The target is a DUF72 domain-containing protein from Lactobacillaceae.

Target sequence: MINIGLTTFADHPDLSVNGGKTARLSEYSSHFPIVEMDTPFYAIPRQSTLEHWQNQAPDNFQFILKANQLMTQHDVAKGDPVPNEDRIESFKEYLRAIQPLVNSTQLKTVLFQFPPTFKLDVDAIEYLRRVREYMGGLSVSVEFRDDSWYANEVRDDVRNYFKELEFTLVAPDEPHTLNVGVPFEPIVTNEHLIFLRLHGRNVKGWTNPTGNWRTERTLYNYSEDELQEIAQLAKQLDQQTEEVIIIFNNNAGHDAAKNALRLKEILGIEYDDLSPLQMDLF

Starting minibinder: SEEYERRKKEHEEALKNIKTAKEKREYAKKQIAEVLEENKKGPESKQKLYVLIIIFLLRVLIFRERAERQ

Folding the sequences together gives this model.
Amino acid sequence: MINIGLTTFADHPDLSVNGGKTARLSEYSSHFPIVEMDTPFYAIPRQSTLEHWQNQAPDNFQFILKANQLMTQHDVAKGDPVPNEDRIESFKEYLRAIQPLVNSTQLKTVLFQFPPTFKLDVDAIEYLRRVREYMGGLSVSVEFRDDSWYANEVRDDVRNYFKELEFTLVAPDEPHTLNVGVPFEPIVTNEHLIFLRLHGRNVKGWTNPTGNWRTERTLYNYSEDELQEIAQLAKQLDQQTEEVIIIFNNNAGHDAAKNALRLKEILGIEYDDLSPLQMDLF
Amino acid sequence: SEEYERRKKEHEEALKNIKTAKEKREYAKKQIAEVLEENKKGPESKQKLYVLIIIFLLRVLIFRERAERQ
Repeated sequence: MINIGLTTFADHPDLSVNGGKTARLSEYSSHFPIVEMDTPFYAIPRQSTLEHWQNQAPDNFQFILKANQLMTQHDVAKGDPVPNEDRIESFKEYLRAIQPLVNSTQLKTVLFQFPPTFKLDVDAIEYLRRVREYMGGLSVSVEFRDDSWYANEVRDDVRNYFKELEFTLVAPDEPHTLNVGVPFEPIVTNEHLIFLRLHGRNVKGWTNPTGNWRTERTLYNYSEDELQEIAQLAKQLDQQTEEVIIIFNNNAGHDAAKNALRLKEILGIEYDDLSPLQMDLF
Repeated sequence: SEEYERRKKEHEEALKNIKTAKEKREYAKKQIAEVLEENKKGPESKQKLYVLIIIFLLRVLIFRERAERQ
């Protein structure tokens, strides 16, 4: 099963029924069965926020939640590490906050996107074990930004370690040349889930940001040829797992929704139990 | 590497001589602590060796913990 979605539901004008600047989750969920919410990275949400999202989408609609910046050691990367007690508390607070989606079986996975400073070493390997321990039986997907995790001499051992932890290794599509990012290389570590995250291939925005690095990194429009290649790869991966998730994060130029809709068309996918289109109500 | 395979073999042989899952876990925990200590004192050039040894020992630990939950 191949499930396509985007990061955020709102920043997609092409999905707005009335041509507005933003889309509602009810409009988003008429096209896609899943969304990735990255806002928990910046601030752990209240349960009422998640309950509000649940009320605006079908009961079977799925959420991916980005782990908080403390859980992925972005404080360490900034050179301002918190005490270990505060890091542990961030896991506890996060787990309490996400319970509405856990209880409704609408939490697909928690995305642990680590910073470039999270390199393959003994401390990082032990930290991943701690992540499994704190997260319990919840699905965990891990995205690295350092290529040490993909080195040939460790590849099989890291793959097997992820299998034992029951982690999904996220395959990011990002610039890899010029010592930036990791290769676009799906490594199957979980027979239940493969997760592709498509950031776009804007080398300039990724390597030389001018101050708004988030916008510059995600400014990319996938070509027809690139979408055809991604479709073929997704079909091959679908033979190795129960579910392939593809999330487009190339939002800066508003190309993500168009690219995702085109990929859905290329694959010939019709999703069941989506929200009705709002103009069908009129 | 040759050193990793040698150390892995030594651990595998030691684990064969241990009778219970509980004792195998205690062996793995002790050996992990020793490798962490070696890493603090060791050169950066041995970092990949220590990573591979730690992965091996943690997989033994994880396997035994899962077996006991049955």

Every structure and outcome here is a computer prediction, untested by experiment.

The first mutant combines L36M, I54W and L58Q in the binder, and predicted affinity is far lower. In the starting design, L36 and I54 rest against the target's V122, while I54 and L58 meet its I125. The mutant cannot be placed reliably. Crowding by tryptophan is one possibility, but no single mutation can be blamed. The starting design remains the current lead.

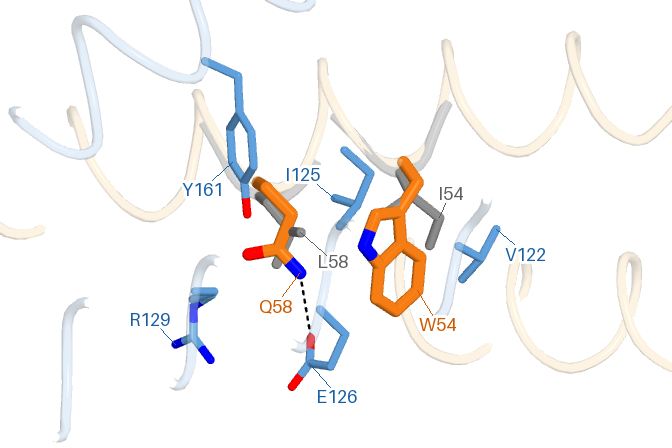
L58Q and I54W beside target V122, I125, R129 and Y161, with old side chains gray, new ones orange and target residues blue. Only one of the repeated predictions is pictured each time, with dashes for its possible hydrogen bonds; the text counts only contacts that most of the models share.

With L36E, Q47D and V51I, the modelled interaction gets much weaker. The original residues cover the target's L120, D121 and V122, and the mutant finds no dependable binding position. Adding negative charges near the acidic D121 may be costly, as may the extra bulk at 51.

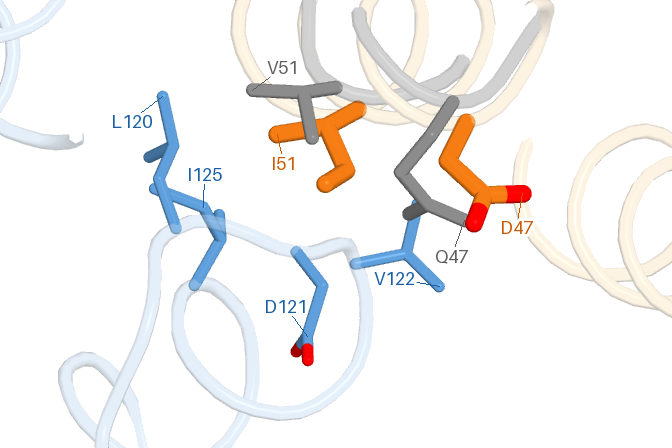
V51I and Q47D, overlaid on the earlier design's pose, near target L120, D121 and V122.

Y4R, K48Y and V51K together sharply lower predicted affinity. The binder gives up the lysine that forms a salt bridge with target E153, and puts a long, charged side chain where valine sits against target L120 and V122. Either could hurt, though the new geometry is too uncertain to tell.

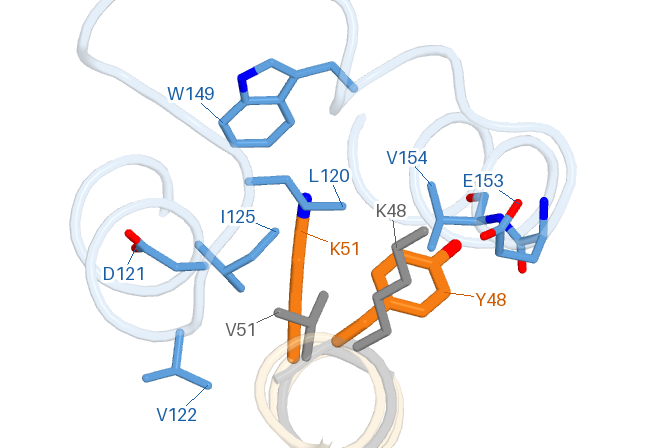
V51K and K48Y, overlaid on the earlier design's pose, near target L120, V122 and E153.

L36F raises predicted affinity and becomes the current lead. From the binder's second helix, leucine reaches only the target's V122, whereas phenylalanine also reaches D123 and E126. The broader ring probably helps by covering more of that surface.

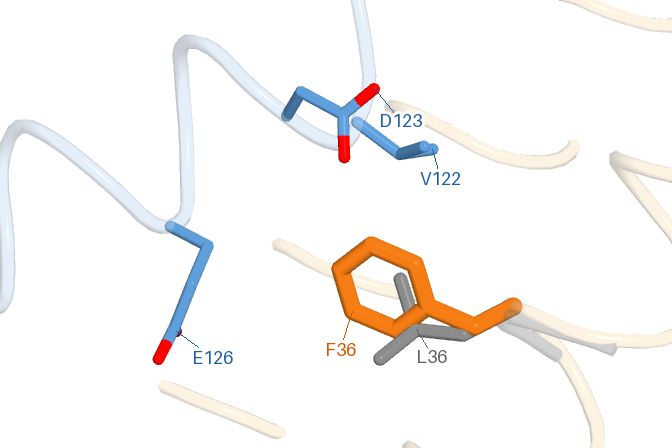
L36F beside target V122, D123 and E126.

At the same position, F36N weakens the modelled interaction. Asparagine makes a hydrogen bond to target E126 but leaves V122, as does the binder's N39. The polar bond apparently cannot make up for the lost nonpolar contact, so phenylalanine stays.

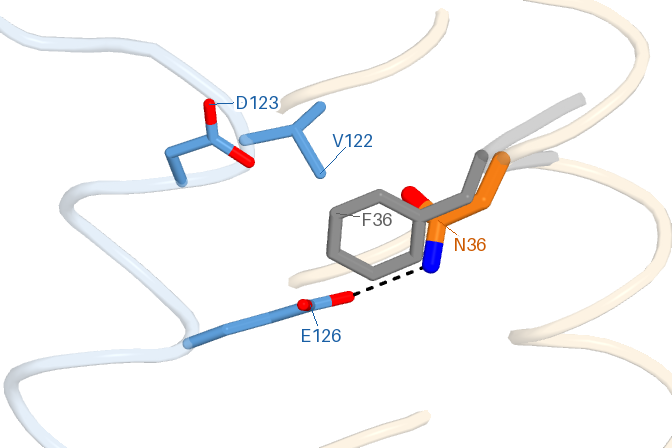
F36N beside target V122, D123 and E126.

L52I, in the binder's third helix, leaves predicted affinity essentially unchanged. Both side chains lie against the target's V154 and D157, suggesting that either shape fits at this size. The current lead keeps leucine.

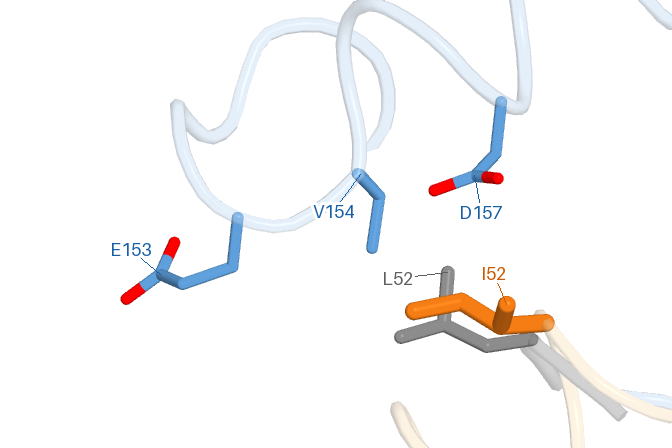
L52I near target E153, V154 and D157.

Predicted affinity is lower with V51T. Valine nestles against the target's L120, D121 and V122. Threonine keeps the first two, but trades packing against V122 for a hydrogen bond to its backbone. Since the side chains are similar in size, this spot seems to prefer a methyl group to a hydroxyl.

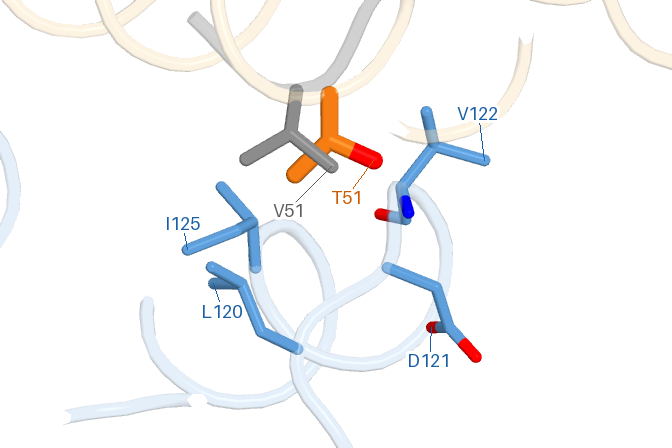
V51T among target L120, D121, V122 and I125.

I54L strengthens the modelled interaction and is carried forward. Leucine meets the same target residues as isoleucine, V122 and I125, so its different branching may simply fit them better. Further along the helix, the binder's R59 gains contact with target N160 and a salt bridge to E164.

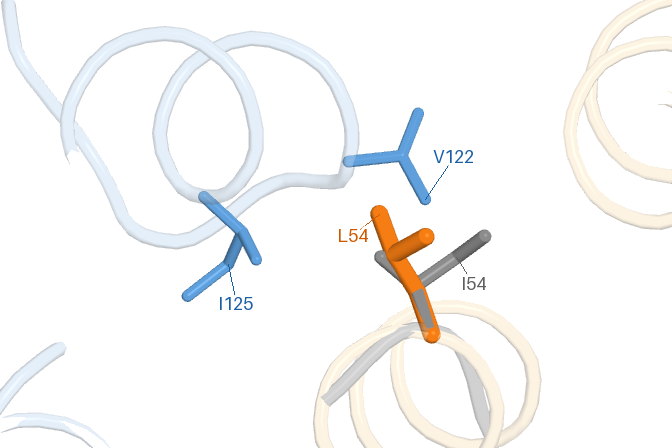
I54L against target V122 and I125.

The mutant carrying N39I, V51W and L58Y has far lower predicted affinity. In the current lead, N39 and V51 touch the target's V122, and L58 lies against its I125, R129 and Y161. No trustworthy complex emerges for the mutant. Tryptophan could well overfill valine's place, although its effect is not isolated.

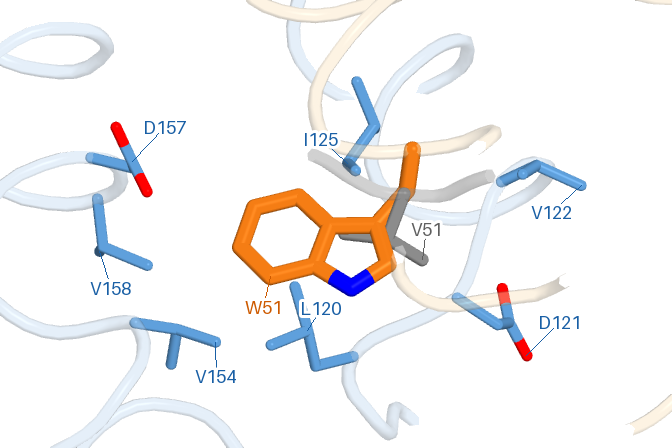
V51W among target L120, V122, I125, V154 and D157.

Combining F36L, L58D and F63A gives higher predicted affinity, and all three enter the current lead. Aspartate at 58 gives up leucine's contact with target I125, but forms a salt bridge with R129 and a hydrogen bond to Y161. These plausibly outweigh its closeness to the target's negatively charged E126. The restored L36 holds on to target V122 and E126, and position 63 only grazes target E164 either way. D58 is a tempting explanation, but the gain belongs to the set.

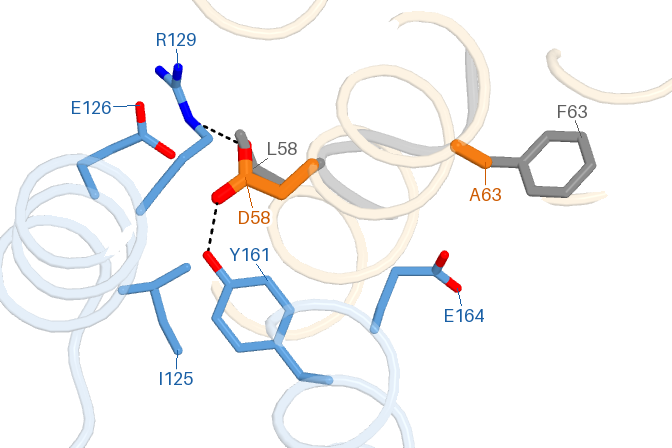
L58D and F63A with target E126, R129, Y161 and E164.

I55W makes the modelled interaction much weaker. Isoleucine sits among the target's I125, D157 and Y161, in the middle of the interface. With tryptophan the binder has no reliable placement, probably because the double ring is too large for that space.

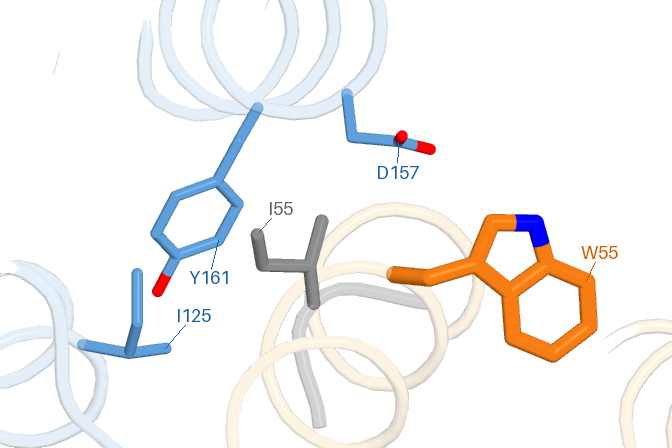
I55W, overlaid on the earlier design's pose, near target I125, D157 and Y161.

Y50V lowers predicted affinity. Neither side chain does more than brush the target's V122, so direct contacts do not explain the drop. The binder's L36 does lose its contact with V122, which hints at an indirect effect.

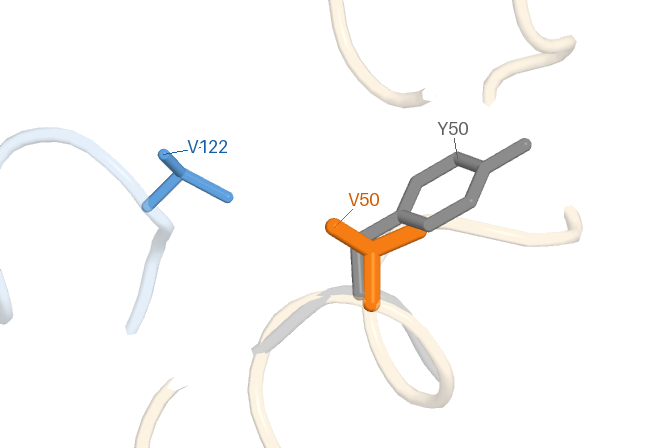
Y50V near target V122.

With L52Y, predicted affinity falls steeply. Tyrosine keeps leucine's contact with target D157, adds V154 and hydrogen-bonds to the backbone of E153. Elsewhere, however, the binder's L36, K48 and R59 lose packing against target V122, E153 and N160, respectively. Making room for the ring may shift the rest of the interface.

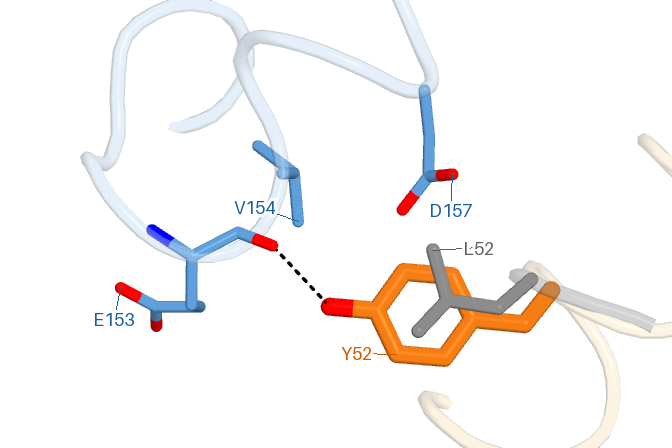
L52Y beside target E153, V154 and D157.

The modelled interaction gets weaker with L54A. Leucine lies across the target's V122, I125 and E126, which alanine scarcely reaches. The shorter side chain likely leaves a gap over this largely nonpolar patch.

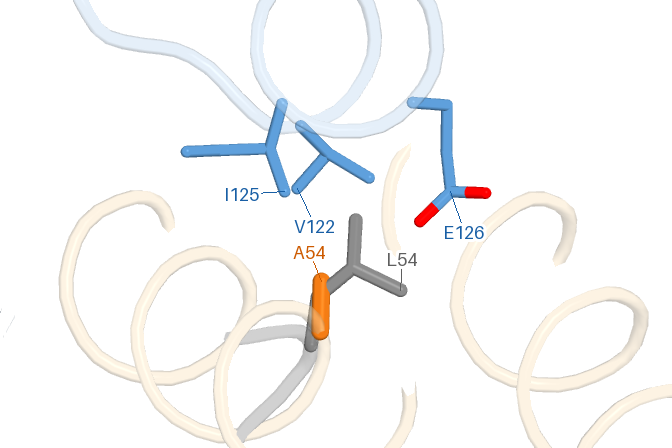
L54A facing target V122, I125 and E126.

Y4N, L54F and D58N together give much lower predicted affinity. Neutral asparagine at 58 still hydrogen-bonds to target R129, but loses the salt bridge and the hydrogen bond to Y161. Phenylalanine at 54 keeps leucine's partners, and position 4 has little contact to lose. The missing charge is a reasonable suspect, though the other mutations may contribute.

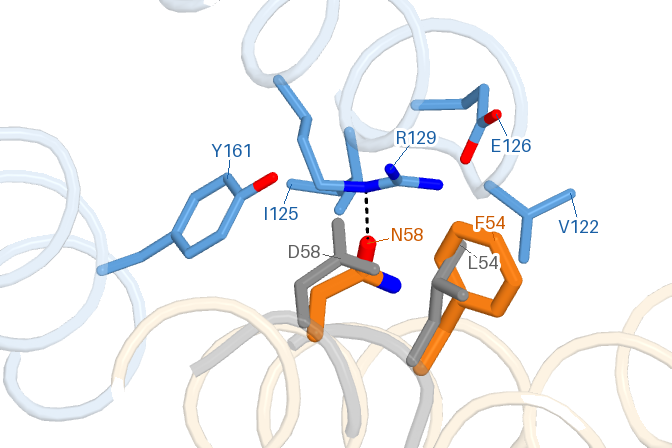
D58N and L54F with target V122, I125, R129 and Y161.

I62Q greatly weakens the modelled interaction. Glutamine still touches the target's E164 and L165, but a polar amide is presumably a poorer partner for L165 than isoleucine is. The salt bridge from binder R59 to target E164 also disappears. The current lead is unchanged.

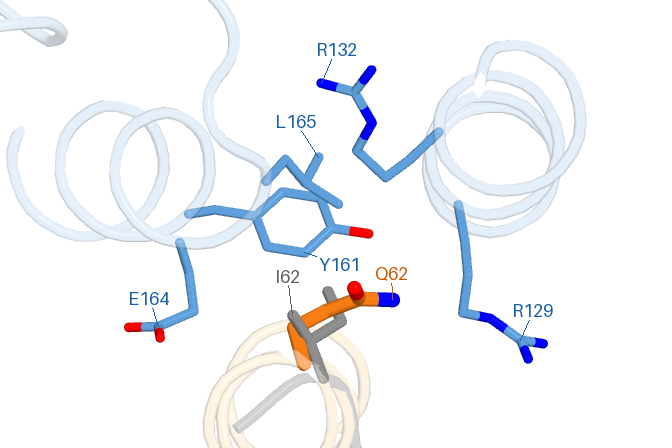
I62Q near target R129, Y161, E164 and L165.

Predicted affinity is higher with K48R, I53L and R64V, and the set is kept. Arginine preserves lysine's salt bridge to target E153 and its contact with V154, while positions 53 and 64 have no consistent contact with the target. Elsewhere, binder Y4 gains a hydrogen bond to target D157, binder E65 pairs with target R129, and binder D58 is no longer close to target E126. A subtle repositioning may explain the gain, but it cannot be assigned to one mutation.

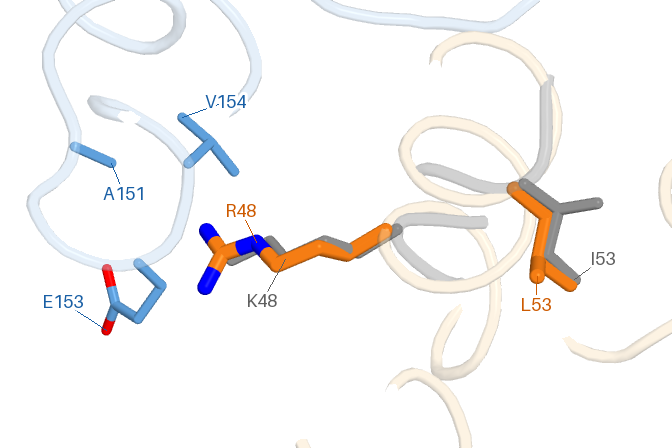
K48R and I53L with target A151, E153 and V154.

This mutant is the best of the series, with far higher predicted affinity than the starting design. It carries K48R, I53L, I54L, L58D, F63A and R64V, and position 36 is back to leucine.

Final sequence: SEEYERRKKEHEEALKNIKTAKEKREYAKKQIAEVLEENKKGPESKQRLYVLLLIFLDRVLIAVERAERQ

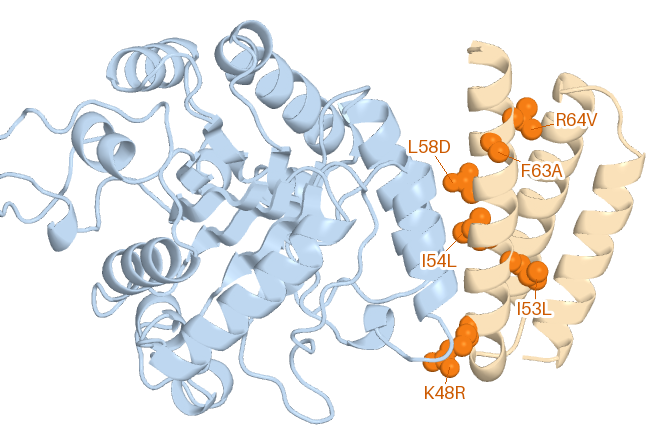
The whole final complex, with the target pale blue, the binder pale orange and side chains that differ from the start as orange spheres.

For this target, the predictions favor a binder whose third helix presents a strip of moderately sized nonpolar side chains. V51, L54 and I55 cover the target's surface around V122, I125 and Y161, and I62 reaches its L165. Leucine does better than isoleucine at 54, while either serves at 52. On the second helix, position 36 favors leucine or phenylalanine against target V122.

Around that strip, the best-ranked design matches the target's charges. Binder R48 faces target E153, binder R59 and R66 pair with target E164, and binder D58 and E65 pair with target R129. Support for these pairings comes from modelled contacts and combined mutations, so their separate contributions are uncertain.

The predictions argue against large aromatic rings at 52 and 55, and possibly at 51. They also disfavor shrinking 54 to alanine, replacing Y50 with valine, and putting polar side chains at 36, 51 or 62, even where the change adds a hydrogen bond.